Student: The target is immunity protein 8 of a polymorphic toxin system, from an unclassified Frondihabitans.

Target sequence: MTSQWTVQRFFDEIVPSAVLPAIATLLTPSERASVRIRIVDWEGADVSGETPIGENELMLEVTVLGEACGQYLFAPESVEEFERRFYNGLQDFISESTFGWGQLRGPVLPLSLDES

Starting nanobody, numbered sequentially: QVQLQESGGGLVQAGGSLRLSCAASGSISNLDIMGWYRQAPGKLRELVAAIFEDGSTLYADSVKGRFTISRDNAKNTVYLQMNSLKAEDTAVYYCNALDKEDNIYLAYWGQGTQVTVSS

This is the structural model for those sequences.
């Protein structure tokens, strides 16, 4: 049976390959120590690893120093597409957070390589 | 290819300690981020601890103050010192390593080692 992305597969592939590298790039060592990572449903409750993504309203919730940043989970979405979206979202979140107010951290990802 | 081999799991009494090790071998470029994950029956695999290239660390709230992640770059090995173990720490523990080559991360997983904490 061809399966969709599940929460377990997303966690196994996306968190280590996209989420942790973005955290390494955009957060200070002390901020990283505060990080919590959850996958939650629309009511904010934890979900099982077998839950299909795309048929459910699921969010990756990353908490830094008690403030939460959320990214909806879509299917299909490539690892590269999620990586870019998460990086930009975390970067924006930091600039509006109490701990990073007004800061533009890390490289700004380009809209295109040459021009638009 | 990178292979990860965990060791150090087993049965331990609550309040006890275990030390997990994970040795990386094979065609290693740069082990940038290493970590420990765990999965209890019927639960989502969760991040327990990560250690970054600069030595900084990240821990799950449930293990802060009890677990310590460390790495020995000369041996390409990551460790998890688990103290004050509780029944809820019972799980299969998996090692993960991100090998960085040309700004691309390649993720590798170990086979897992069982930790069982009896009360």
């Amino acid at each position: 049976m061809t399966s969709q992305w599940t929460v377990q597969r997303f966690f196994d592939e996306i968190v280590p390959s996209a989420v942790l590298p973005a955290i390494a790039t955009l957060l200070t060592p002390s901020e990283r120590a505060s990080v919590r990572i959850r996958i939650v449903d629309w009511e904010g409750a934890d979900v099982s690893g077998e839950t299909p993504i795309g048929e459910n309203e699921l969010m990756l919730e990353v908490t830094v120093l008690g403030e939460a940043c959320g990214q909806y989970l879509f299917a299909p979405e490539s690892v590269e597409e999620f990586e870019r979206r998460f990086y930009n979202g975390l970067q924006d979140f930091i600039s509006e957070s109490t701990f990073g107010w007004g800061q533009l951290r890390g490289p700004v990802l380009p809209l295109s390589l040459d021009e638009s | 290819q990178v292979q990860l081999q965990e060791s150090g799991g087993g049965l331990v009494q609550a309040g006890g300690s275990l030390r997990l090790s994970c040795a990386a071998s094979g065609s290693i470029s740069n082990l940038d981020i290493m970590g420990w994950y765990r999965q209890a029956p019927g639960k989502l695999r969760e991040l327990v601890a990560a250690i970054f290239e600069d030595g900084s660390t990240l821990y799950a709230d449930s293990v802060k103050g009890r677990f310590t992640i460390s790495r020995d770059n000369a041996k390409n090995t990551v460790y998890l010192q688990m103290n004050s173990l509780k029944a809820e720490d019972t799980a299969v523990y998996y090692c993960n390593a991100l090998d960085k080559e040309d700004n691309i991360y390649l993720a590798y997983w170990g086979q897992g080692t069982q930790v069982t904490v009896s009360s």

Tutor: All structures and binding outcomes here are computed, not measured.

Student: With the starting nanobody as the reference, is the candidate with F52L, L58I, K100E and E101Y a stronger binder?

Tutor: No, it is predicted to be far weaker. In CDR2, F52 lies against target A24 and R32, and L58 against R32 and V35. The candidate has no reliable placement. Losing the ring and moving a branch point may spoil that fit, though the CDR3 changes at 100 and 101, which lack steady contacts, could contribute.

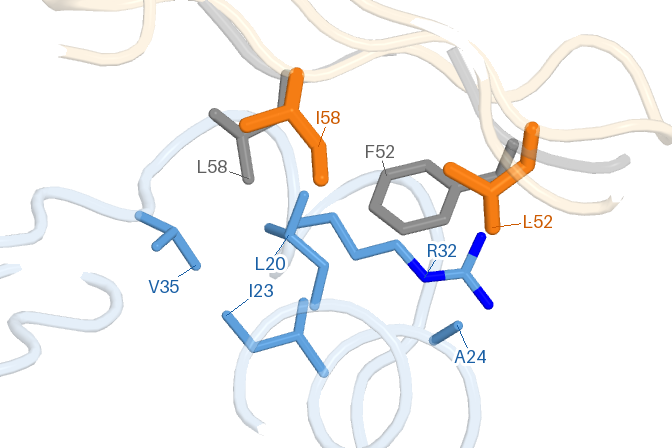
F52L and L58I overlaid on the reference pose near target A24, R32 and V35, with old side chains gray, new ones orange and target residues blue. The close-ups each come from a single predicted structure, whose polar contacts are dashed; a bond that most other predictions lack is treated as absent in the text.

Student: Imagine changing only N96K and Y105M. How would affinity compare?

Tutor: Predicted affinity is much lower. In CDR3, N96 grazes target P16 and Y105 rests on P21. With the pose now uncertain, I can only infer that lysine's charge or the loss of a ring against proline is unwelcome.

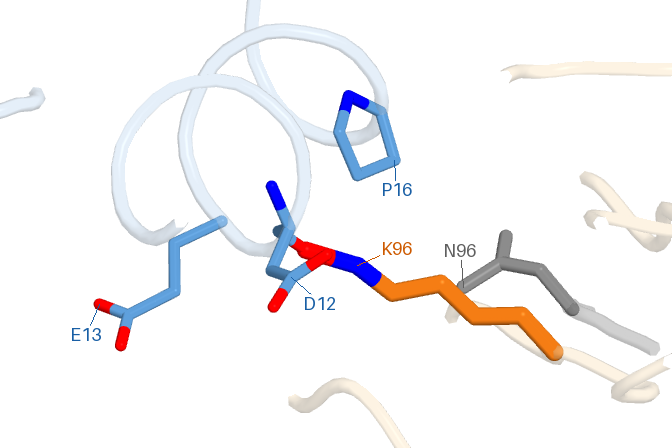
N96K with target D12, E13 and P16.

Student: Is binding enhanced by F52Y, D54S, L58I and L98F?

Tutor: No, it is sharply diminished in the prediction, with no settled pose. Serine cannot keep D54's salt bridge to target R32, and phenylalanine adds bulk where CDR3's L98 meets target P16 and P21. Both hydrophobic CDR2 contacts change too, so the cause stays open.

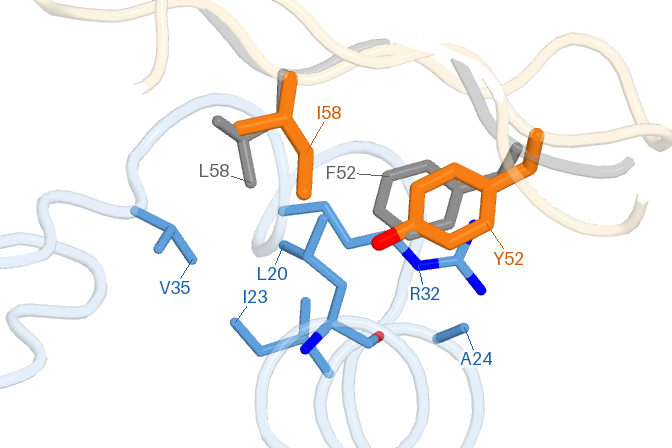
F52Y and L58I overlaid on the reference pose near target A24, R32 and V35.

Student: Would I33Y with L98M make a stronger or a weaker candidate?

Tutor: Much weaker, the prediction suggests. I33 in CDR1 touches target L20 and P21, and L98 shares P21. The candidate finds no convincing position, perhaps because a large ring and a longer chain crowd this helical patch.

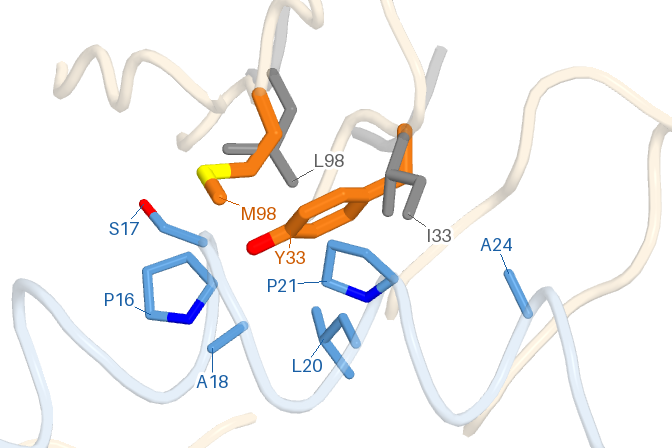
I33Y and L98M overlaid on the reference pose near target P16, L20 and P21.

Student: What outcome is expected for D54E and S56T?

Tutor: Binding is likely to be severely impaired, and the pose is unresolved. D54 pairs with target R32, while S56 hydrogen-bonds to that arginine and touches P29. The charge and hydroxyl survive, so this CDR2 turn may be sensitive to side-chain length or branching.

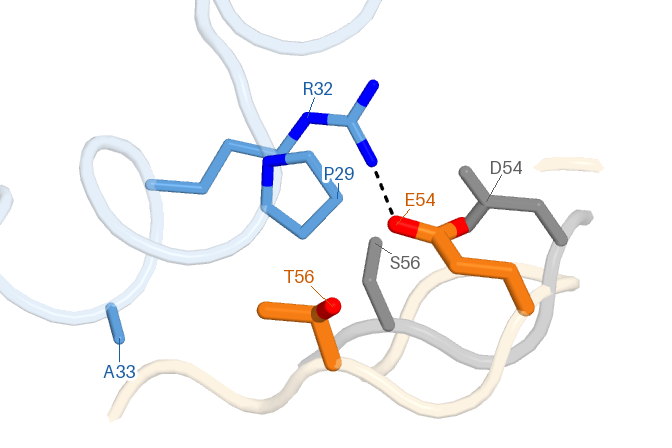
S56T and D54E with target P29, R32 and A33.

Student: Where does the candidate with F52N, D54V, N96L and L98P land?

Tutor: Far below the reference in predicted binding, without a dependable pose. It removes both the ring and the acid beside target R32. Near target P16, it replaces a polar group and introduces a proline that could distort CDR3.

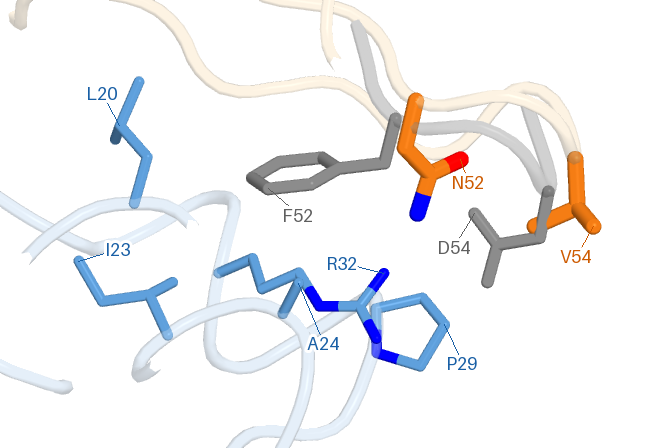
F52N and D54V overlaid on the reference pose near target A24, P29 and R32.

Student: Is the candidate with N103D and I104G a stronger binder?

Tutor: Yes, it is predicted to be stronger, and it becomes the reference. Neither CDR3 position touches the target steadily before or after, so contacts don't explain the gain. Glycine might let the loop turn more easily.

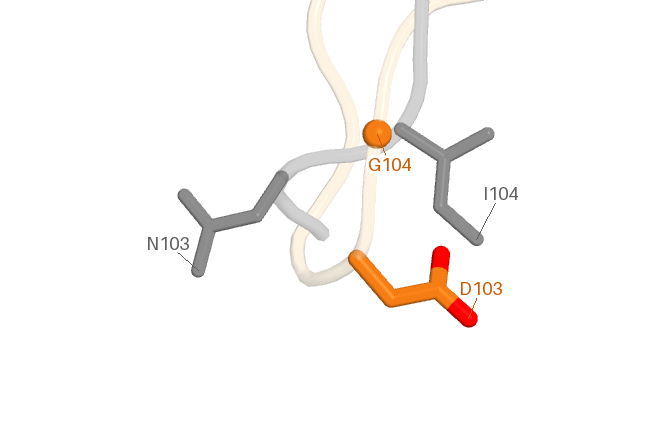
N103D and I104G, with no target residue close enough to draw.

Student: Suppose we add A50V, S56K, Y59W and N96H. How would affinity compare?

Tutor: Modelled affinity is far lower, with no clear placement. A50 and Y59 in CDR2 only brush target L20 and V35, respectively, while N96 now sits against P16. All the replacements are larger, and lysine puts a positive charge where S56 bonded to target R32, which could cause repulsion.

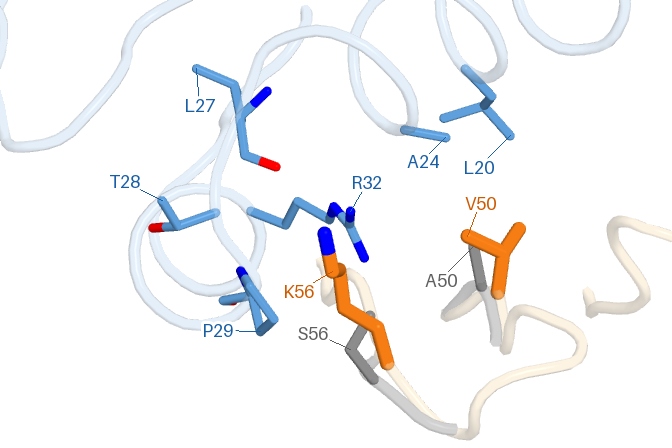
S56K and A50V overlaid on the reference pose near target L20, P29 and R32.

Student: Do F52W and Y105L enhance binding?

Tutor: No, predicted binding is greatly diminished and the pose is uncertain. Tryptophan may be too broad for F52's place against target A24 and R32, or leucine may poorly replace the flat ring on target P21.

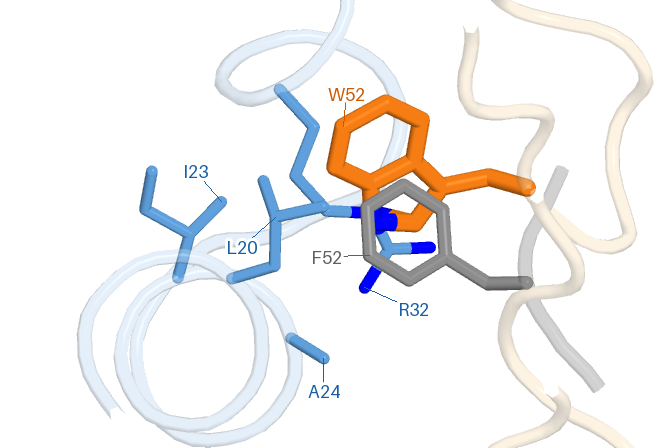
F52W with target L20, I23, A24 and R32.

Student: Would L58Y with Y105M be stronger or weaker?

Tutor: Far weaker, it seems from the model, which cannot place it reliably. The leucine against target V35 grows into a ring, while the ring on target P21 disappears. Position 105 has lost its ring in other poor candidates, though never as the sole change.

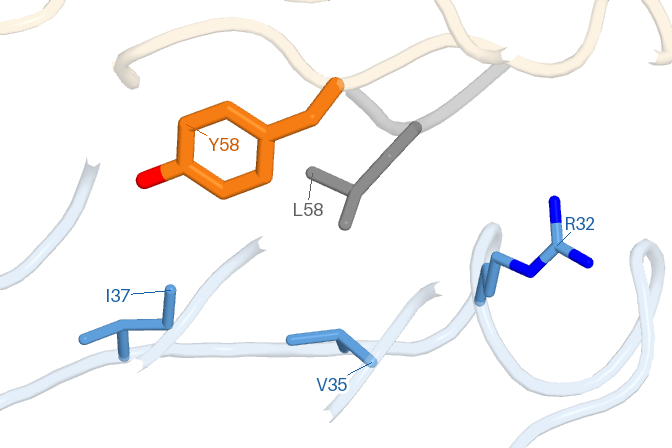
L58Y with target R32, V35 and I37.

Student: What is the expected outcome of L98T and D102G?

Tutor: Binding is likely improved, and both changes carry forward. L98 made nonpolar contact with target P16 and P21, whereas T98 hydrogen-bonds to the backbone of P16. The binder's A107 also comes to rest on P16. A small hydroxyl side chain plausibly suits this spot, but position 102, without steady contact either way, could help through loop shape.

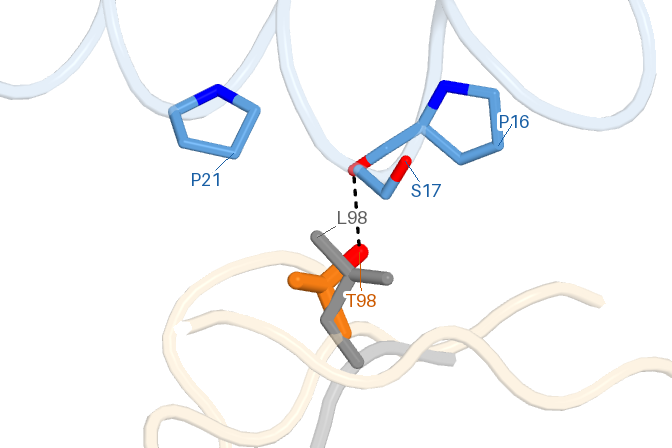
L98T with target P16, S17 and P21.

Student: Where do I33A, L58F, T98V and A107P put us?

Tutor: Far below the new reference, as computed, with no trustworthy pose. Valine resembles threonine but lacks a hydroxyl to offer target P16. Alanine also offers less surface to target L20 and P21, phenylalanine adds bulk at V35, and proline constrains the loop beside P16.

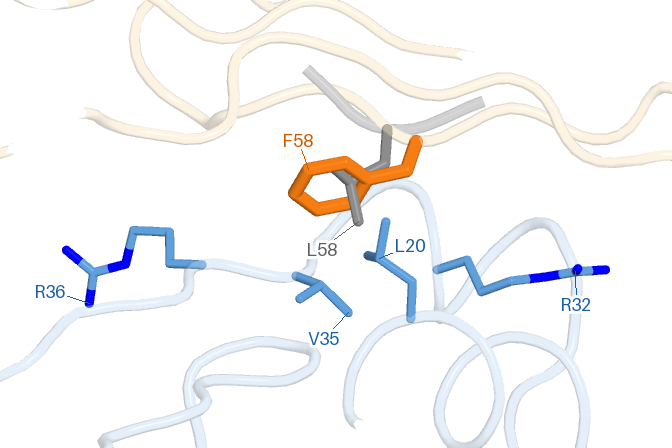
L58F with target L20, R32, V35 and R36.

Student: Is the candidate with L58Y and D103Q a stronger binder?

Tutor: No, it is predicted to be weaker. Y58 keeps the contact with target V35, position 103 still has no steady partner, and framework L47 gains contact with target L20. These contacts don't explain the loss, but they show that tyrosine can be accommodated at 58.

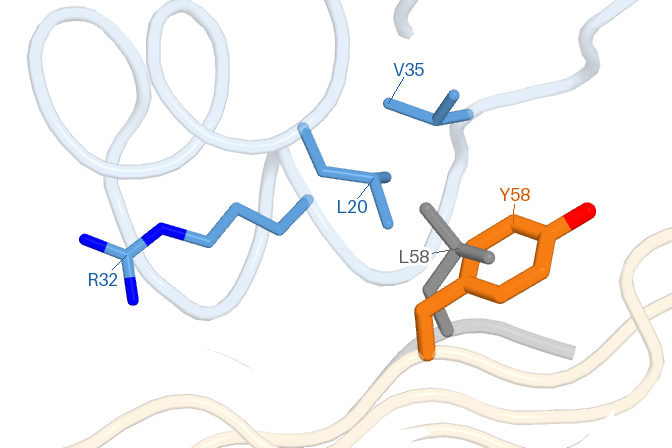
L58Y with target L20, R32 and V35.

Student: Imagine the reference with F52D, L58E, N96Y and T98I. How does affinity compare?

Tutor: It is expected to be much lower, and the pose is unresolved. Acids replace the hydrophobic side chains against target A24 and V35, where shedding water would probably be costly. Beside target P16, position 96 grows and 98 loses its hydroxyl.

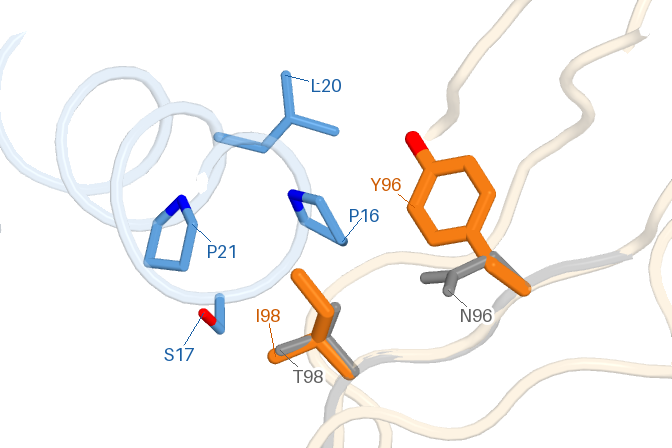
T98I and N96Y overlaid on the reference pose near target P16, S17, L20 and P21.

Student: Is binding enhanced by F52W, S56D, T57H and N96K?

Tutor: No, modelled binding falls steeply, without a settled placement. Aspartate at 56 might attract target R32, but it arrives with larger rings at 52 and at 57, where threonine skims target R32 and A33. Lysine beside target P16 is another possible burden.

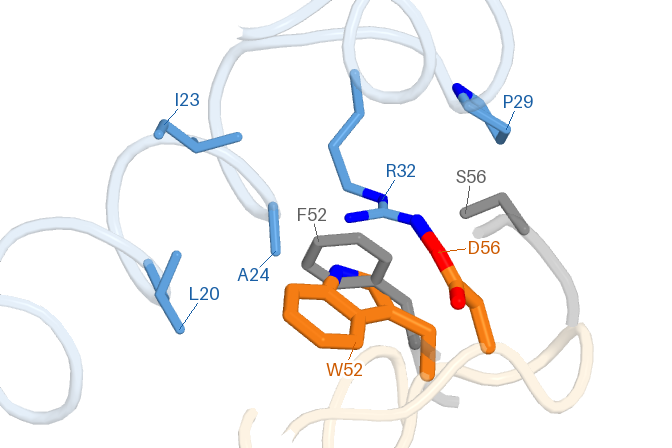
F52W and S56D with target A24, P29 and R32.

Student: Would D32E, D103N, G104T and Y105H give a stronger or a weaker candidate?

Tutor: Stronger, according to the prediction, so this becomes the reference. H105 keeps the tyrosine's contacts with target S17 and P21, suggesting that a smaller ring suffices. In CDR1, the longer E32 just reaches target P21 and A24, where aspartate had no steady contact. Positions 103 and 104 still lack steady partners, and neither earlier change there proves essential. No single change can take the credit.

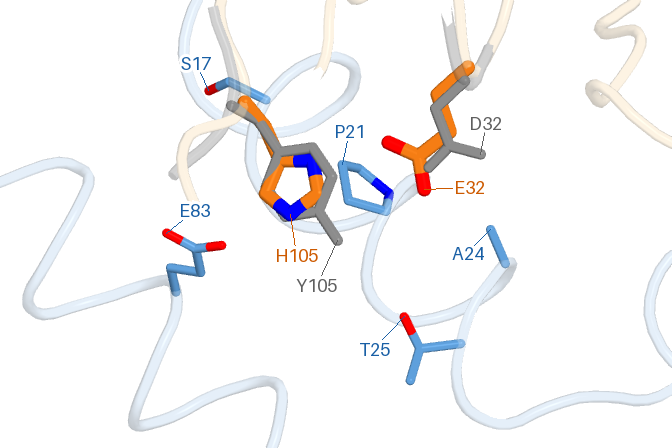
Y105H and D32E with target S17, P21 and A24.

Student: What should we expect from D54Y and A107S?

Tutor: Binding is likely comparable, and the reference stays. Serine keeps alanine's contact with target P16, while Y54 loses the salt bridge to target R32 and finds no steady replacement. That bridge may be dispensable here, unless serine compensates.

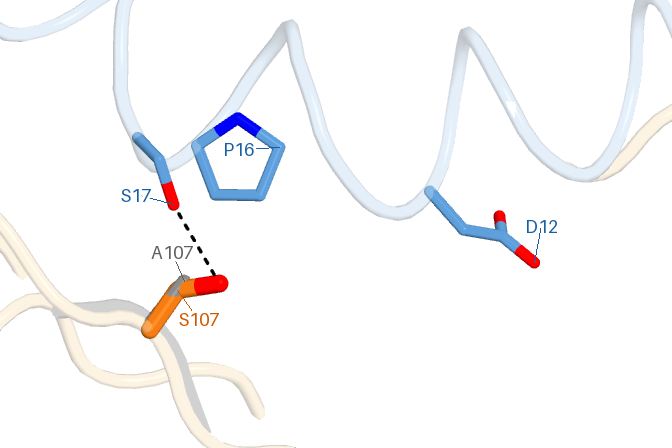
A107S with target D12, P16 and S17.

Student: Where does F52D with T98Q land?

Tutor: Far below the reference in the prediction, and in a different pose. F52 lay against target I23, A24 and R32, but D52 ends up near target D12, a like charge. Q98 touches target L20 instead of bonding to the P16 backbone. Losing both anchors may be what shifts the binder.

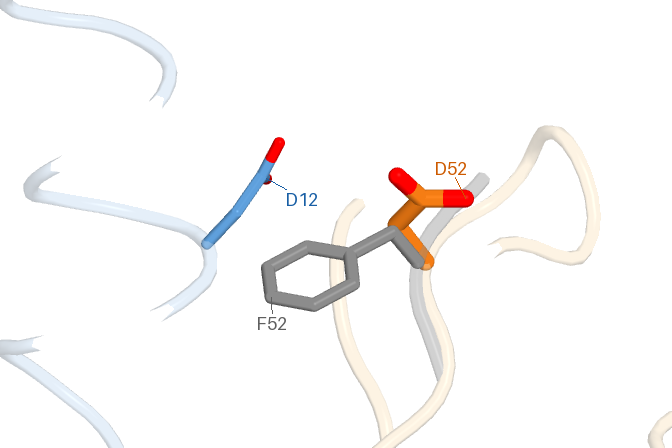
F52D near target D12, with the old binder overlaid on the new pose.

Student: Is the candidate with F52Y, Y59G, T98G and A107Y a stronger binder?

Tutor: No, it is predicted to be much weaker. Y52 keeps target A24 and R32, loses I23 and hydrogen-bonds to the L20 backbone. Y107 spreads over target E13, P16 and S17, and G59 only brushes V35 and R36. G98 loses the bond to P16, a possible cause, although the two glycines could also loosen their loops. New contacts alone don't ensure a better prediction.

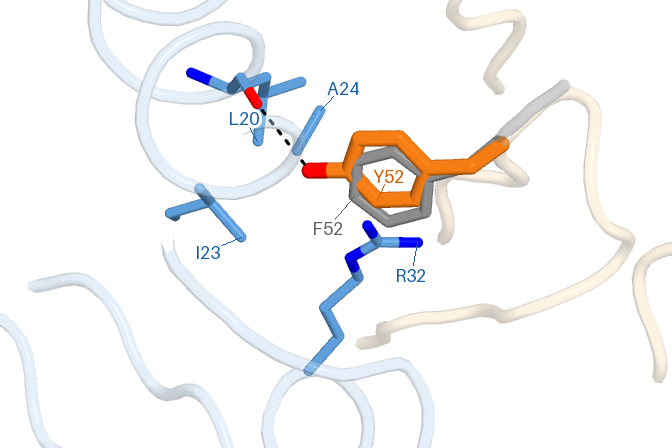
F52Y with target L20, I23, A24 and R32.

Student: Which design is best overall?

Tutor: The one that differs from the start by D32E, L98T, D102G, I104T and Y105H, with position 103 back to asparagine. It is predicted to bind far better than the start, and its interface is modelled with confidence.

Final sequence: QVQLQESGGGLVQAGGSLRLSCAASGSISNLEIMGWYRQAPGKLRELVAAIFEDGSTLYADSVKGRFTISRDNAKNTVYLQMNSLKAEDTAVYYCNATDKEGNTHLAYWGQGTQVTVSS

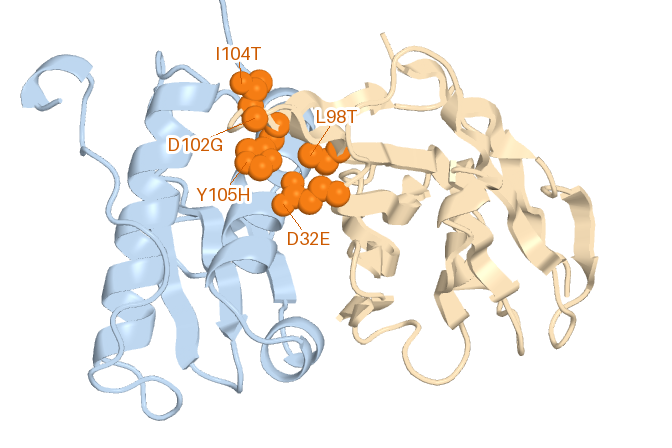
The final complex, with the target pale blue, the binder pale orange and side chains that differ from the start as orange spheres.

Student: What does this target want from a binder?

Tutor: The predictions favor a close fit along its helices. On the binder, that means hydrophobic I33 against target L20 and P21, F52 against I23, A24 and R32, and L58 against V35. Small, polar S56 meets target P29 and R32, while D54's salt bridge seems more negotiable. Around target P16, they favor compact residues: N96, hydrogen-bonding T98, and alanine or serine at 107. A ring at 105, histidine or tyrosine, suits target S17 and P21.

The framework contributes too, though no candidate tests it. Binder Y37 and L44 cover target F11, V7 and Q8, Q39 and R45 hydrogen-bond to Q8, R45 and W109 engage D12, and D61 pairs with R36.

The predictions discourage acids at 52 or 58, lysine at 56, bulk at 96 and giving up the hydroxyl at 98 or the ring at 105, though all these lessons come from combined changes. They favor keeping the hydrophobic contacts and varying CDR3 positions 102 to 104, which change in every improved candidate without steadily touching the target.